# Editing a minibinder against a DUF1653 protein

The target was a DUF1653 domain-containing protein from Bacteroidales: MDETKNYYRHFKGKKYYRHFKGGKYMVLTEGQDSESLIPVVIYQALYGEQKVWVRPKDMFYGTVTIDGVEFSRFKEITKEEAYGKD

The starting design was a 71-residue minibinder: MIVLTPRESRDGRRLTFYDANDPAAADRPRKSIMVDFDEAPLSEAARRELARAIADALQDLLNGRIEGEPQ

Here is the predicted structure of the unmutated complex.
């Protein structure tokens, strides 16, 4: 099914996150946009088609405000939580 | 719309992305991203799939398209 898309077995320092809308992700690595010089985070959804995403690092680790309440956009979770069937 | 062609360095540690539809920039990469494979290199097939997945994500950002999860 997704054996060839299982990148998280190969990347060092696997860290897992929950997006504020509930989706779970794993950071694969970081990079830098060569023109803007903005650091980016490269991460993969742990659900659905397991898409890979790229987002500015400061946004990945930043916050969102919903109804006057501030949340982390991505909150770090344990490996057990990332693969949990809760 | 911007379409990116990914290319992998010989050692697999760097990915570069070229604008496939801009012949004036055919020899100049649009993006360059370091990818760390220091524990164990991915297979050639897996590296190609990852490079394509990253290129697709970068195309969406450059074309202003946002799909799926994060706003």
């Amino acid at each position: 099914m997704d054996e060839t898309k299982n990148y998280y077995r190969h990347f060092k320092g696997k860290k897992y996150y929950r997006h504020f809308k509930g989706g779970k992700y794993m950071v694969l690595t970081e990079g830098q946009d060569s023109e803007s010089l903005i650091p980016v985070v490269i991460y993969q959804a742990l659900y659905g088609e397991q898409k890979v995403w790229v987002r500015p690092k400061d946004m990945f680790y930043g916050t969102v405000t919903i109804d006057g309440v501030e949340f982390s956009r991505f909150k770090e979770i344990t490996k057990e939580e990332a693969y949990g069937k809760d | 719309m911007i379409v990116l062609t990914p290319r992998e360095s010989r050692d697999g540690r760097r990915l570069t992305f070229y604008d496939a539809n801009d012949p004036a920039a055919a020899d100049r990469p649009r993006k360059s991203i370091m990818v760390d494979f220091d524990e164990a290199p991915l297979s050639e097939a897996a590296r190609r799939e990852l490079a394509r997945a990253i290129a697709d994500a970068l195309q969406d950002l450059l074309n202003g398209r946002i799909e799926g999860e994060p706003q």

The site had three parts. The binder's third strand ran beside target Gly31, Asp33 and Ser34. Its helix lay across target Tyr7, Phe11, Ile42 and the stretch from Val52 to Val54. Near its tail, binder Pro70 rested against target Tyr43, Trp53 and Phe74.

All structures and changes in binding described here were predicted, not measured. Each variant was made from the parent, meaning the best design up to that point.

1. The first variant changed isoleucine 33 to arginine, glutamate 39 to asparagine and leucine 50 to phenylalanine. Predicted affinity decreased. In the parent, Ile33 had touched target Gly31, Glu39 had met target Lys12, and Leu50 had sat against target Tyr7 and Phe11. The variant could not be placed reliably, so its contacts offered no explanation.

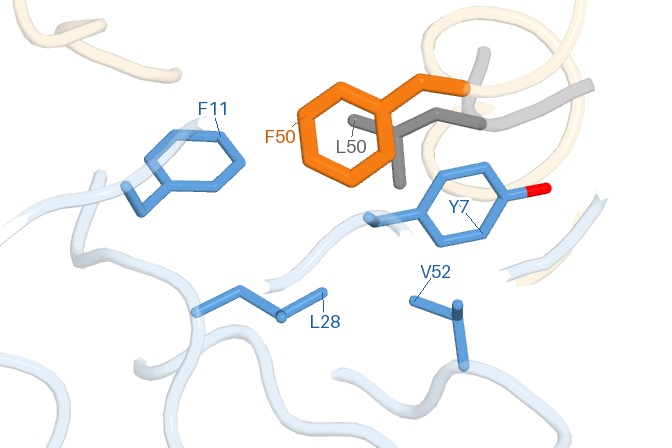
Leucine 50 to phenylalanine, with the old side chain in gray, the new one in orange, and target Tyr7, Phe11, Leu28 and Val52 in blue. Throughout, dashed lines are the polar contacts of just the one model drawn; a bond that most other predictions lack is treated as absent in the text.

2. Changing serine 32 to aspartate, isoleucine 54 to valine and leucine 58 to alanine also decreased predicted affinity. Ser32 had hydrogen-bonded with target Ser34, while the two helix residues had covered target Ile42 and Val54. Shortening both may have loosened that hydrophobic packing, though the variant's pose was uncertain.

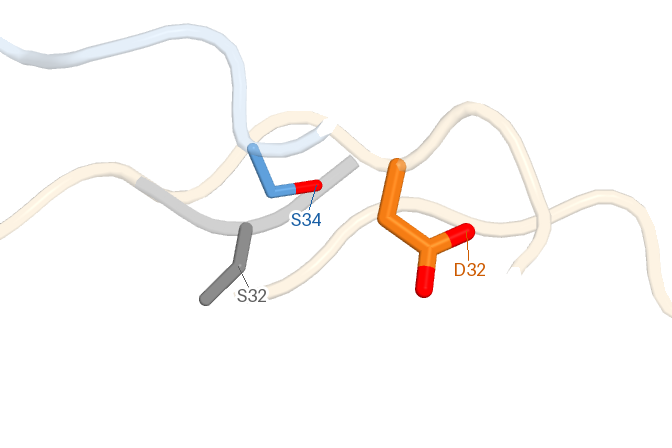
Serine 32 to aspartate beside target Ser34, with the variant laid onto the parent's pose.

3. A single edit, glutamate 49 to tryptophan, increased predicted affinity greatly. The glutamate had contacted target Thr4 and Tyr7, whereas the tryptophan reached target Leu28 and Val52, nonpolar side chains that probably suited its broad ring. The whole binder shifted too: its Leu50 left target Tyr7, and its Asp36 gained a backbone hydrogen bond with target Glu30. This variant became the parent.

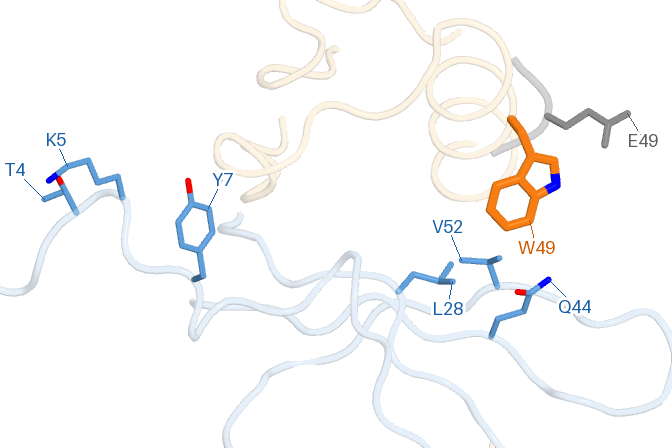
Glutamate 49 to tryptophan among target Thr4, Tyr7, Leu28 and Val52.

4. Valine 35 to tyrosine, alanine 53 to tryptophan and proline 70 to methionine together brought a large decrease in predicted affinity. Binder Val35 and Ala53 had touched target Thr29 and Val52, and Pro70 had nestled among target His19, Tyr25, Tyr43, Trp53 and Phe74. No dependable pose emerged. Crowding by the two new rings or loss of the compact proline could have been responsible.

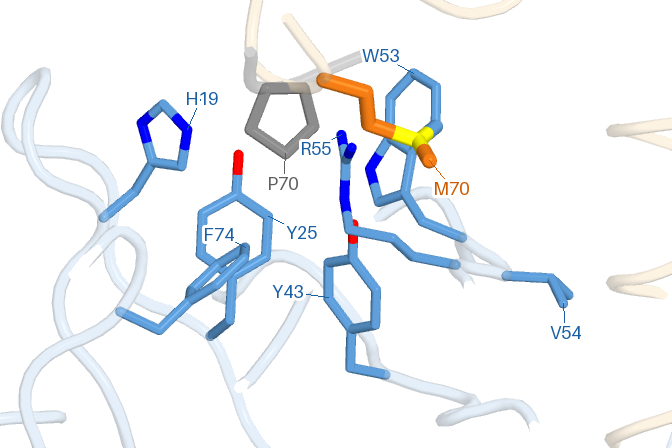
Proline 70 to methionine among target His19, Tyr25, Tyr43, Trp53 and Phe74.

5. With lysine 31 to alanine, isoleucine 33 to leucine and aspartate 60 to leucine, predicted affinity decreased sharply. Ile33 had only grazed the target, but Lys31 and Asp60 had formed salt bridges with target Asp33 and Lys51. Removing both charges was a plausible cause, although the new complex was too uncertain to inspect.

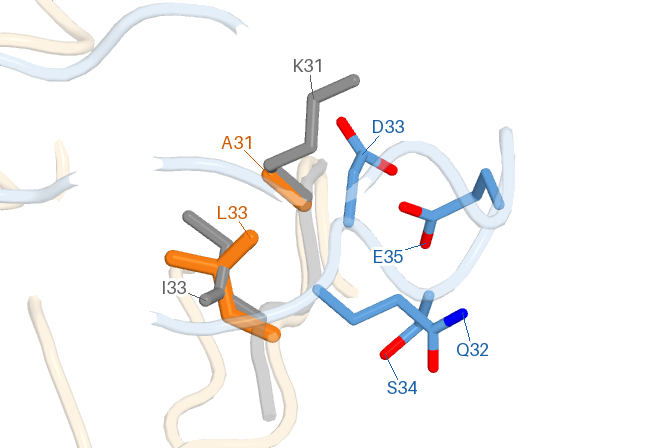
Isoleucine 33 to leucine and lysine 31 to alanine near target Gln32, Asp33 and Ser34, with the variant laid onto the parent's pose.

6. On its own, aspartate 60 to glutamate decreased predicted affinity. The salt bridge with target Lys51 survived, and binder Glu39 gained a contact with target Lys12, so the contacts did not explain the result. Perhaps the longer, more flexible side chain cost more to hold in place.

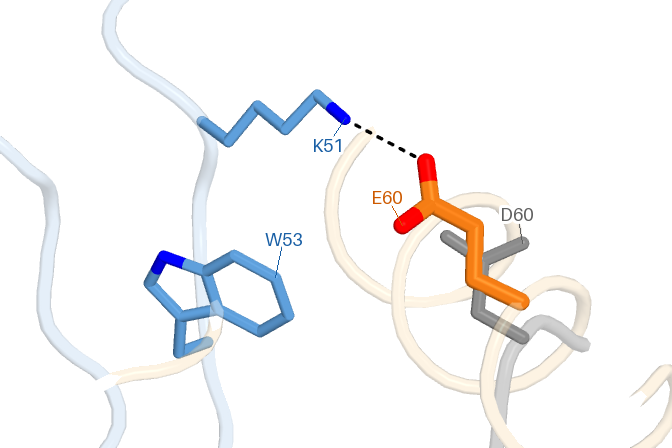
Aspartate 60 to glutamate beside target Lys51 and Trp53.

7. Glutamate 39 to lysine, alanine 40 to glutamate and glutamine 71 to aspartate left predicted affinity about the same. Positions 39 and 40 had no lasting contact with the target before or after. Asp71 turned a hydrogen bond with target Lys21 into a salt bridge, while binder Ser32 lost a hydrogen bond with target Glu35. The parent was kept.

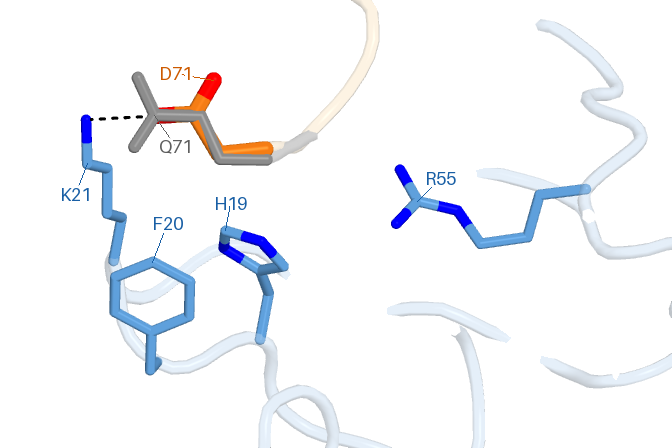
Glutamine 71 to aspartate near target His19, Phe20, Lys21 and Arg55.

8. The next variant combined proline 41 to glutamate, isoleucine 66 to proline and glutamate 69 to arginine. Predicted affinity increased, and all three edits were carried forward. Glu41 now brushed target His10 and Lys12, and Pro66 lightly met target Trp53. Arg69 stayed against that same tryptophan but brought a positive charge near target Arg55, normally a liability. Binder Trp49 also gained target Phe11, which may have helped, but no single edit could be credited.

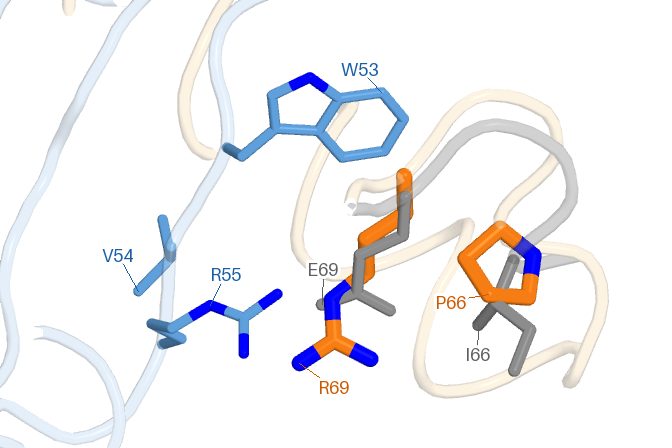
Glutamate 69 to arginine and isoleucine 66 to proline near target Trp53 and Arg55.

9. Methionine 34 to alanine, tryptophan 49 to serine and glutamine 71 to aspartate decreased predicted affinity. Ala34 kept the backbone bond to target Gln32, and Asp71 again paired with target Lys21. Trp49 had spanned target Thr4, Tyr7, Phe11, Leu28, Gln44 and Val52, of which serine reached only Thr4 and Tyr7. Its hydrogen bonds probably could not replace the ring's packing. Binder Asp36 also lost its bonds to target Thr29 and Glu30.

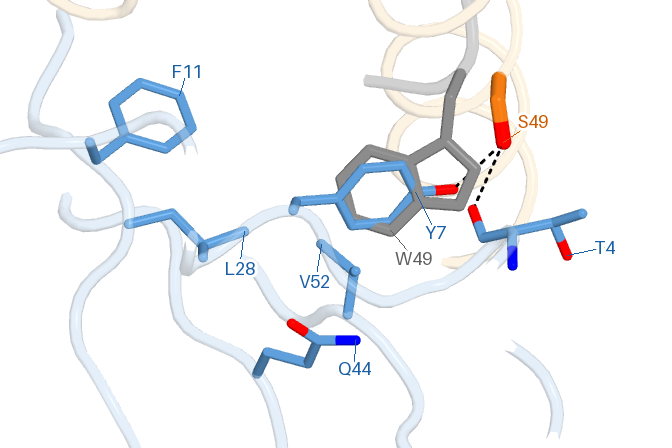
Tryptophan 49 to serine among target Thr4, Tyr7, Phe11, Leu28 and Val52.

10. After aspartate 36 to threonine, alanine 57 to leucine and aspartate 60 to glycine, predicted affinity decreased greatly. The original residues had engaged target Thr29 and Glu30, Trp53, and Lys51, respectively. Glycine cannot form a salt bridge and tends to destabilize helices, and leucine may have been too bulky. Without a trustworthy pose, these remained guesses.

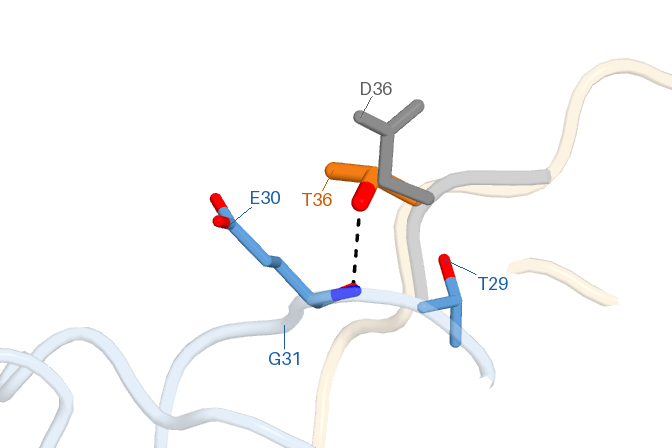
Aspartate 36 to threonine beside target Thr29, Glu30 and Gly31.

11. Four edits came together: serine 32 to alanine, tryptophan 49 to serine, arginine 69 to glutamate and glutamine 71 to glutamate. Predicted affinity decreased. The new glutamates formed salt bridges with target Arg55 and Lys21, and Ala32 kept its backbone bonds to target Ser34 while losing the side-chain one. Ser49 again fell short of target Phe11, Leu28 and Val52. Better charge pairing at the tail apparently did not offset these losses.

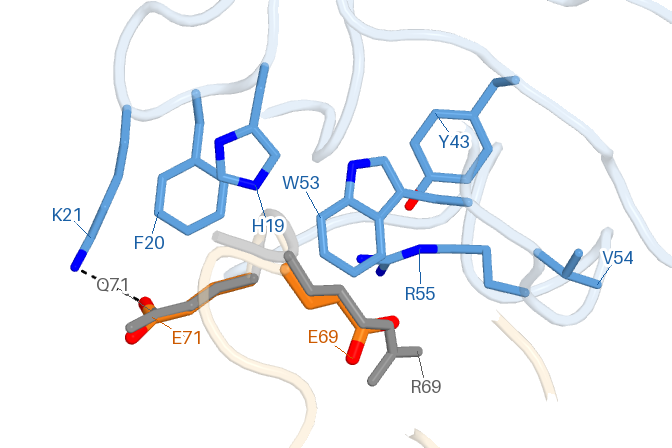
Glutamine 71 to glutamate and arginine 69 to glutamate near target Phe20, Lys21, Trp53 and Arg55.

12. Lysine 31 to tyrosine, methionine 34 to glutamine, tryptophan 49 to glutamate and arginine 69 to glutamate produced a decrease in predicted affinity. Tyr31 traded the salt bridge with target Asp33 for a hydrogen bond and packing, and position 34 switched its backbone partner from target Gln32 to Glu30. Glu69 paired with target Arg55, but Glu49 only skimmed target Thr4, Lys5 and Tyr7. The missing ring was again a likely contributor.

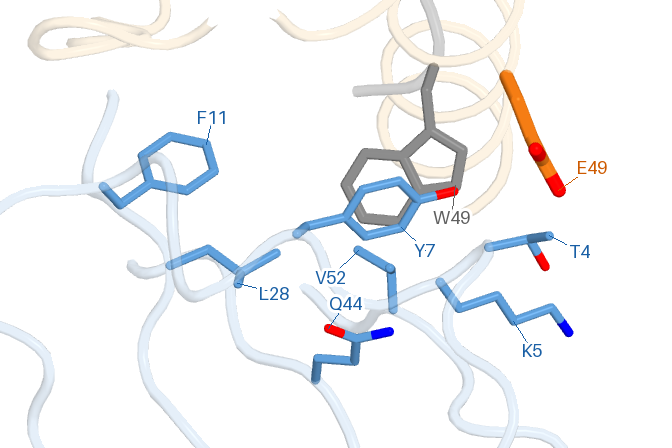
Tryptophan 49 to glutamate among target Thr4, Lys5, Tyr7, Phe11 and Leu28.

13. Changing serine 32 to histidine, alanine 46 to methionine and tryptophan 49 to valine decreased predicted affinity steeply. Ser32 had bonded to target Ser34, and Ala46 had sat against target Tyr7. Both grew larger, while valine was probably too short to cover the tryptophan's patch. The variant had no clear placement to show what happened.

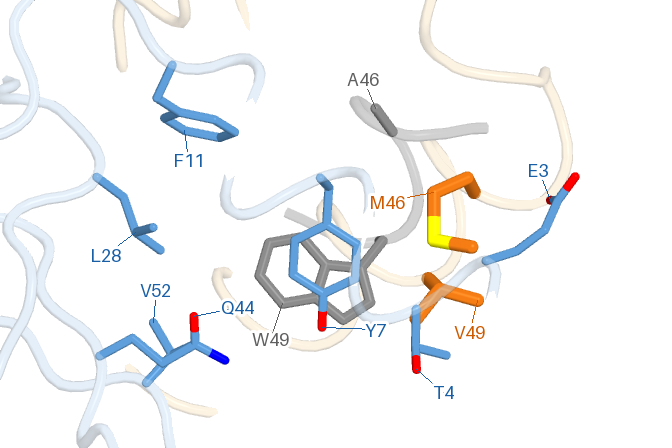
Tryptophan 49 to valine and alanine 46 to methionine near target Thr4, Tyr7, Phe11 and Val52.

14. This variant carried phenylalanine 37 to leucine, glutamate 39 to proline, leucine 62 to phenylalanine and arginine 69 to leucine. Predicted affinity increased, making it the parent. Leu69 preserved the packing against target Trp53 without placing a positive charge beside target Arg55, which may have helped. The other three new residues made no persistent target contact, though they could have acted through the binder's own shape.

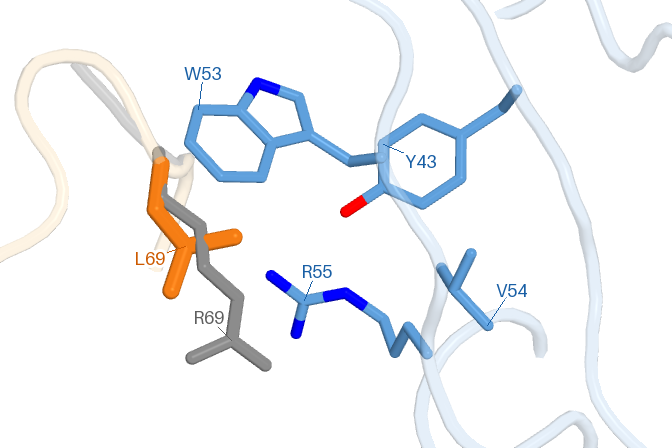
Arginine 69 to leucine near target Tyr43, Trp53 and Arg55.

15. Isoleucine 33 to methionine, aspartate 36 to glutamate and alanine 53 to glutamate led to a large decrease in predicted affinity. Met33 made fuller contact than isoleucine, lying against target Gln32, Asp33 and Val40. However, Glu36 lost the backbone bond with target Glu30, and Glu53 put a charged side chain against nonpolar target Val52, probably a poor match. The salt bridge from binder Lys31 to target Asp33 also disappeared, though binder Glu41 gained one with target Lys14.

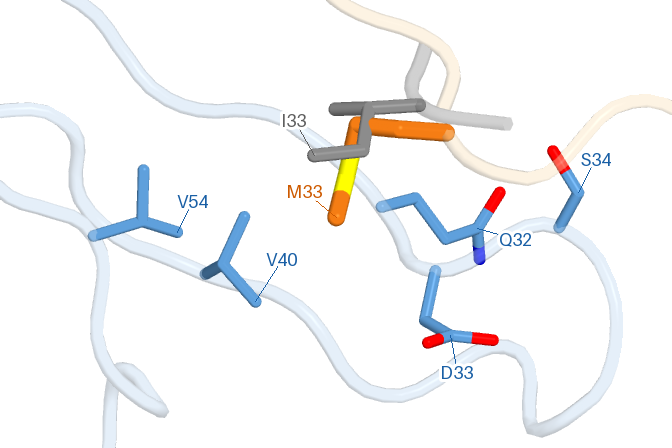
Isoleucine 33 to methionine beside target Gln32, Asp33 and Val40.

16. With isoleucine 33 to serine, glutamate 41 to leucine, tryptophan 49 to phenylalanine and leucine 69 to tyrosine, predicted affinity decreased greatly. Glu41 had leaned on target Lys12, and Leu69 on target Trp53. Phenylalanine might have covered less of the patch under Trp49, but four edits and an unresolved pose made this no clean test of the smaller ring.

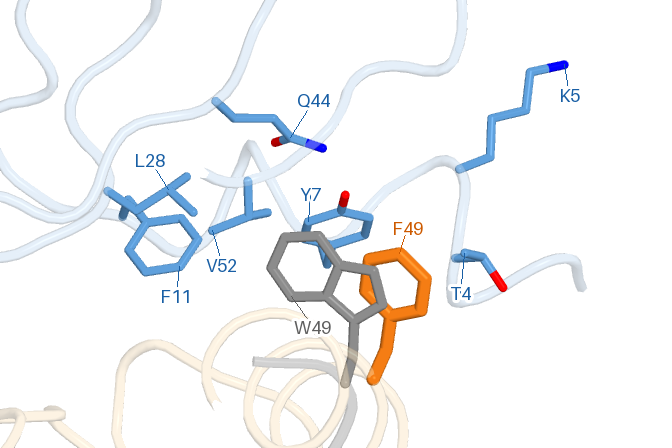
Tryptophan 49 to phenylalanine among target Tyr7, Phe11, Leu28 and Val52.

17. Tryptophan 49 to glutamine, made alone, decreased predicted affinity. Glutamine still touched target Tyr7 and gained a backbone hydrogen bond with target Tyr8, but it gave up target Thr4, Phe11, Leu28, Gln44 and Val52. Because the edit was isolated, it supported the inference that broad packing mattered more here than an added polar contact.

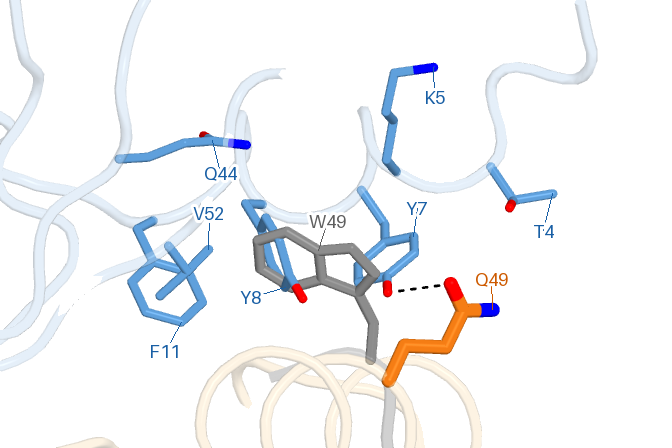
Tryptophan 49 to glutamine among target Tyr7, Tyr8, Phe11 and Val52.

The best design overall was variant 14: MIVLTPRESRDGRRLTFYDANDPAAADRPRKSIMVDLDPAELSEAARRWLARAIADALQDLFNGRPEGLPQ

It differed from the start by Leu37, Pro39, Glu41, Trp49, Phe62, Pro66 and Leu69. Its predicted affinity was far higher, and its interface was modelled with confidence.

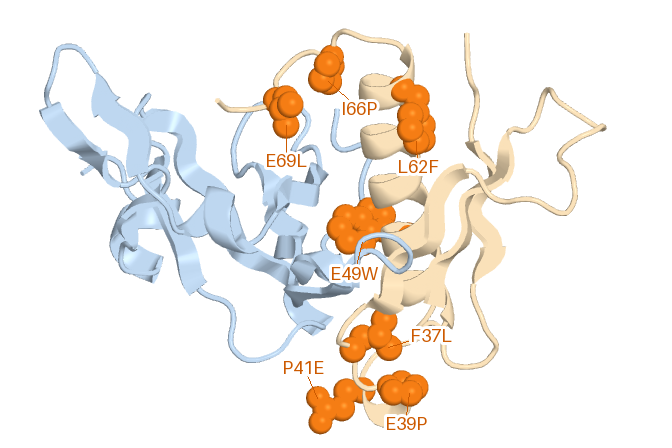
The final complex, with the target in pale blue, the binder in pale orange and the side chains that differ from the start as orange spheres.

The predictions favored, most clearly, a tryptophan at binder position 49, spread across target Tyr7, Phe11, Leu28 and Val52. Every variant that replaced it lost predicted affinity. Along the same helix, the best design kept alanines at 46, 53 and 57 and hydrophobic residues at 50 and 54. Variants that enlarged those alanines fared much worse, though always alongside other edits. At binder position 60, aspartate was preferred to glutamate opposite target Lys51.

At the strand, the favored arrangement paired the backbones of binder residues 32, 34 and 36 with target Ser34, Gln32 and Glu30, and set binder Lys31 against target Asp33. At the tail, it placed Pro70 in the target's aromatic cluster and an uncharged Leu69 on target Trp53. These preferences were less certain because they came from combined edits. Overall, the predictions argued against crowding the helix face, disturbing the strand pairing, stripping the existing salt bridges, or trading the tryptophan's packing for extra polar contacts.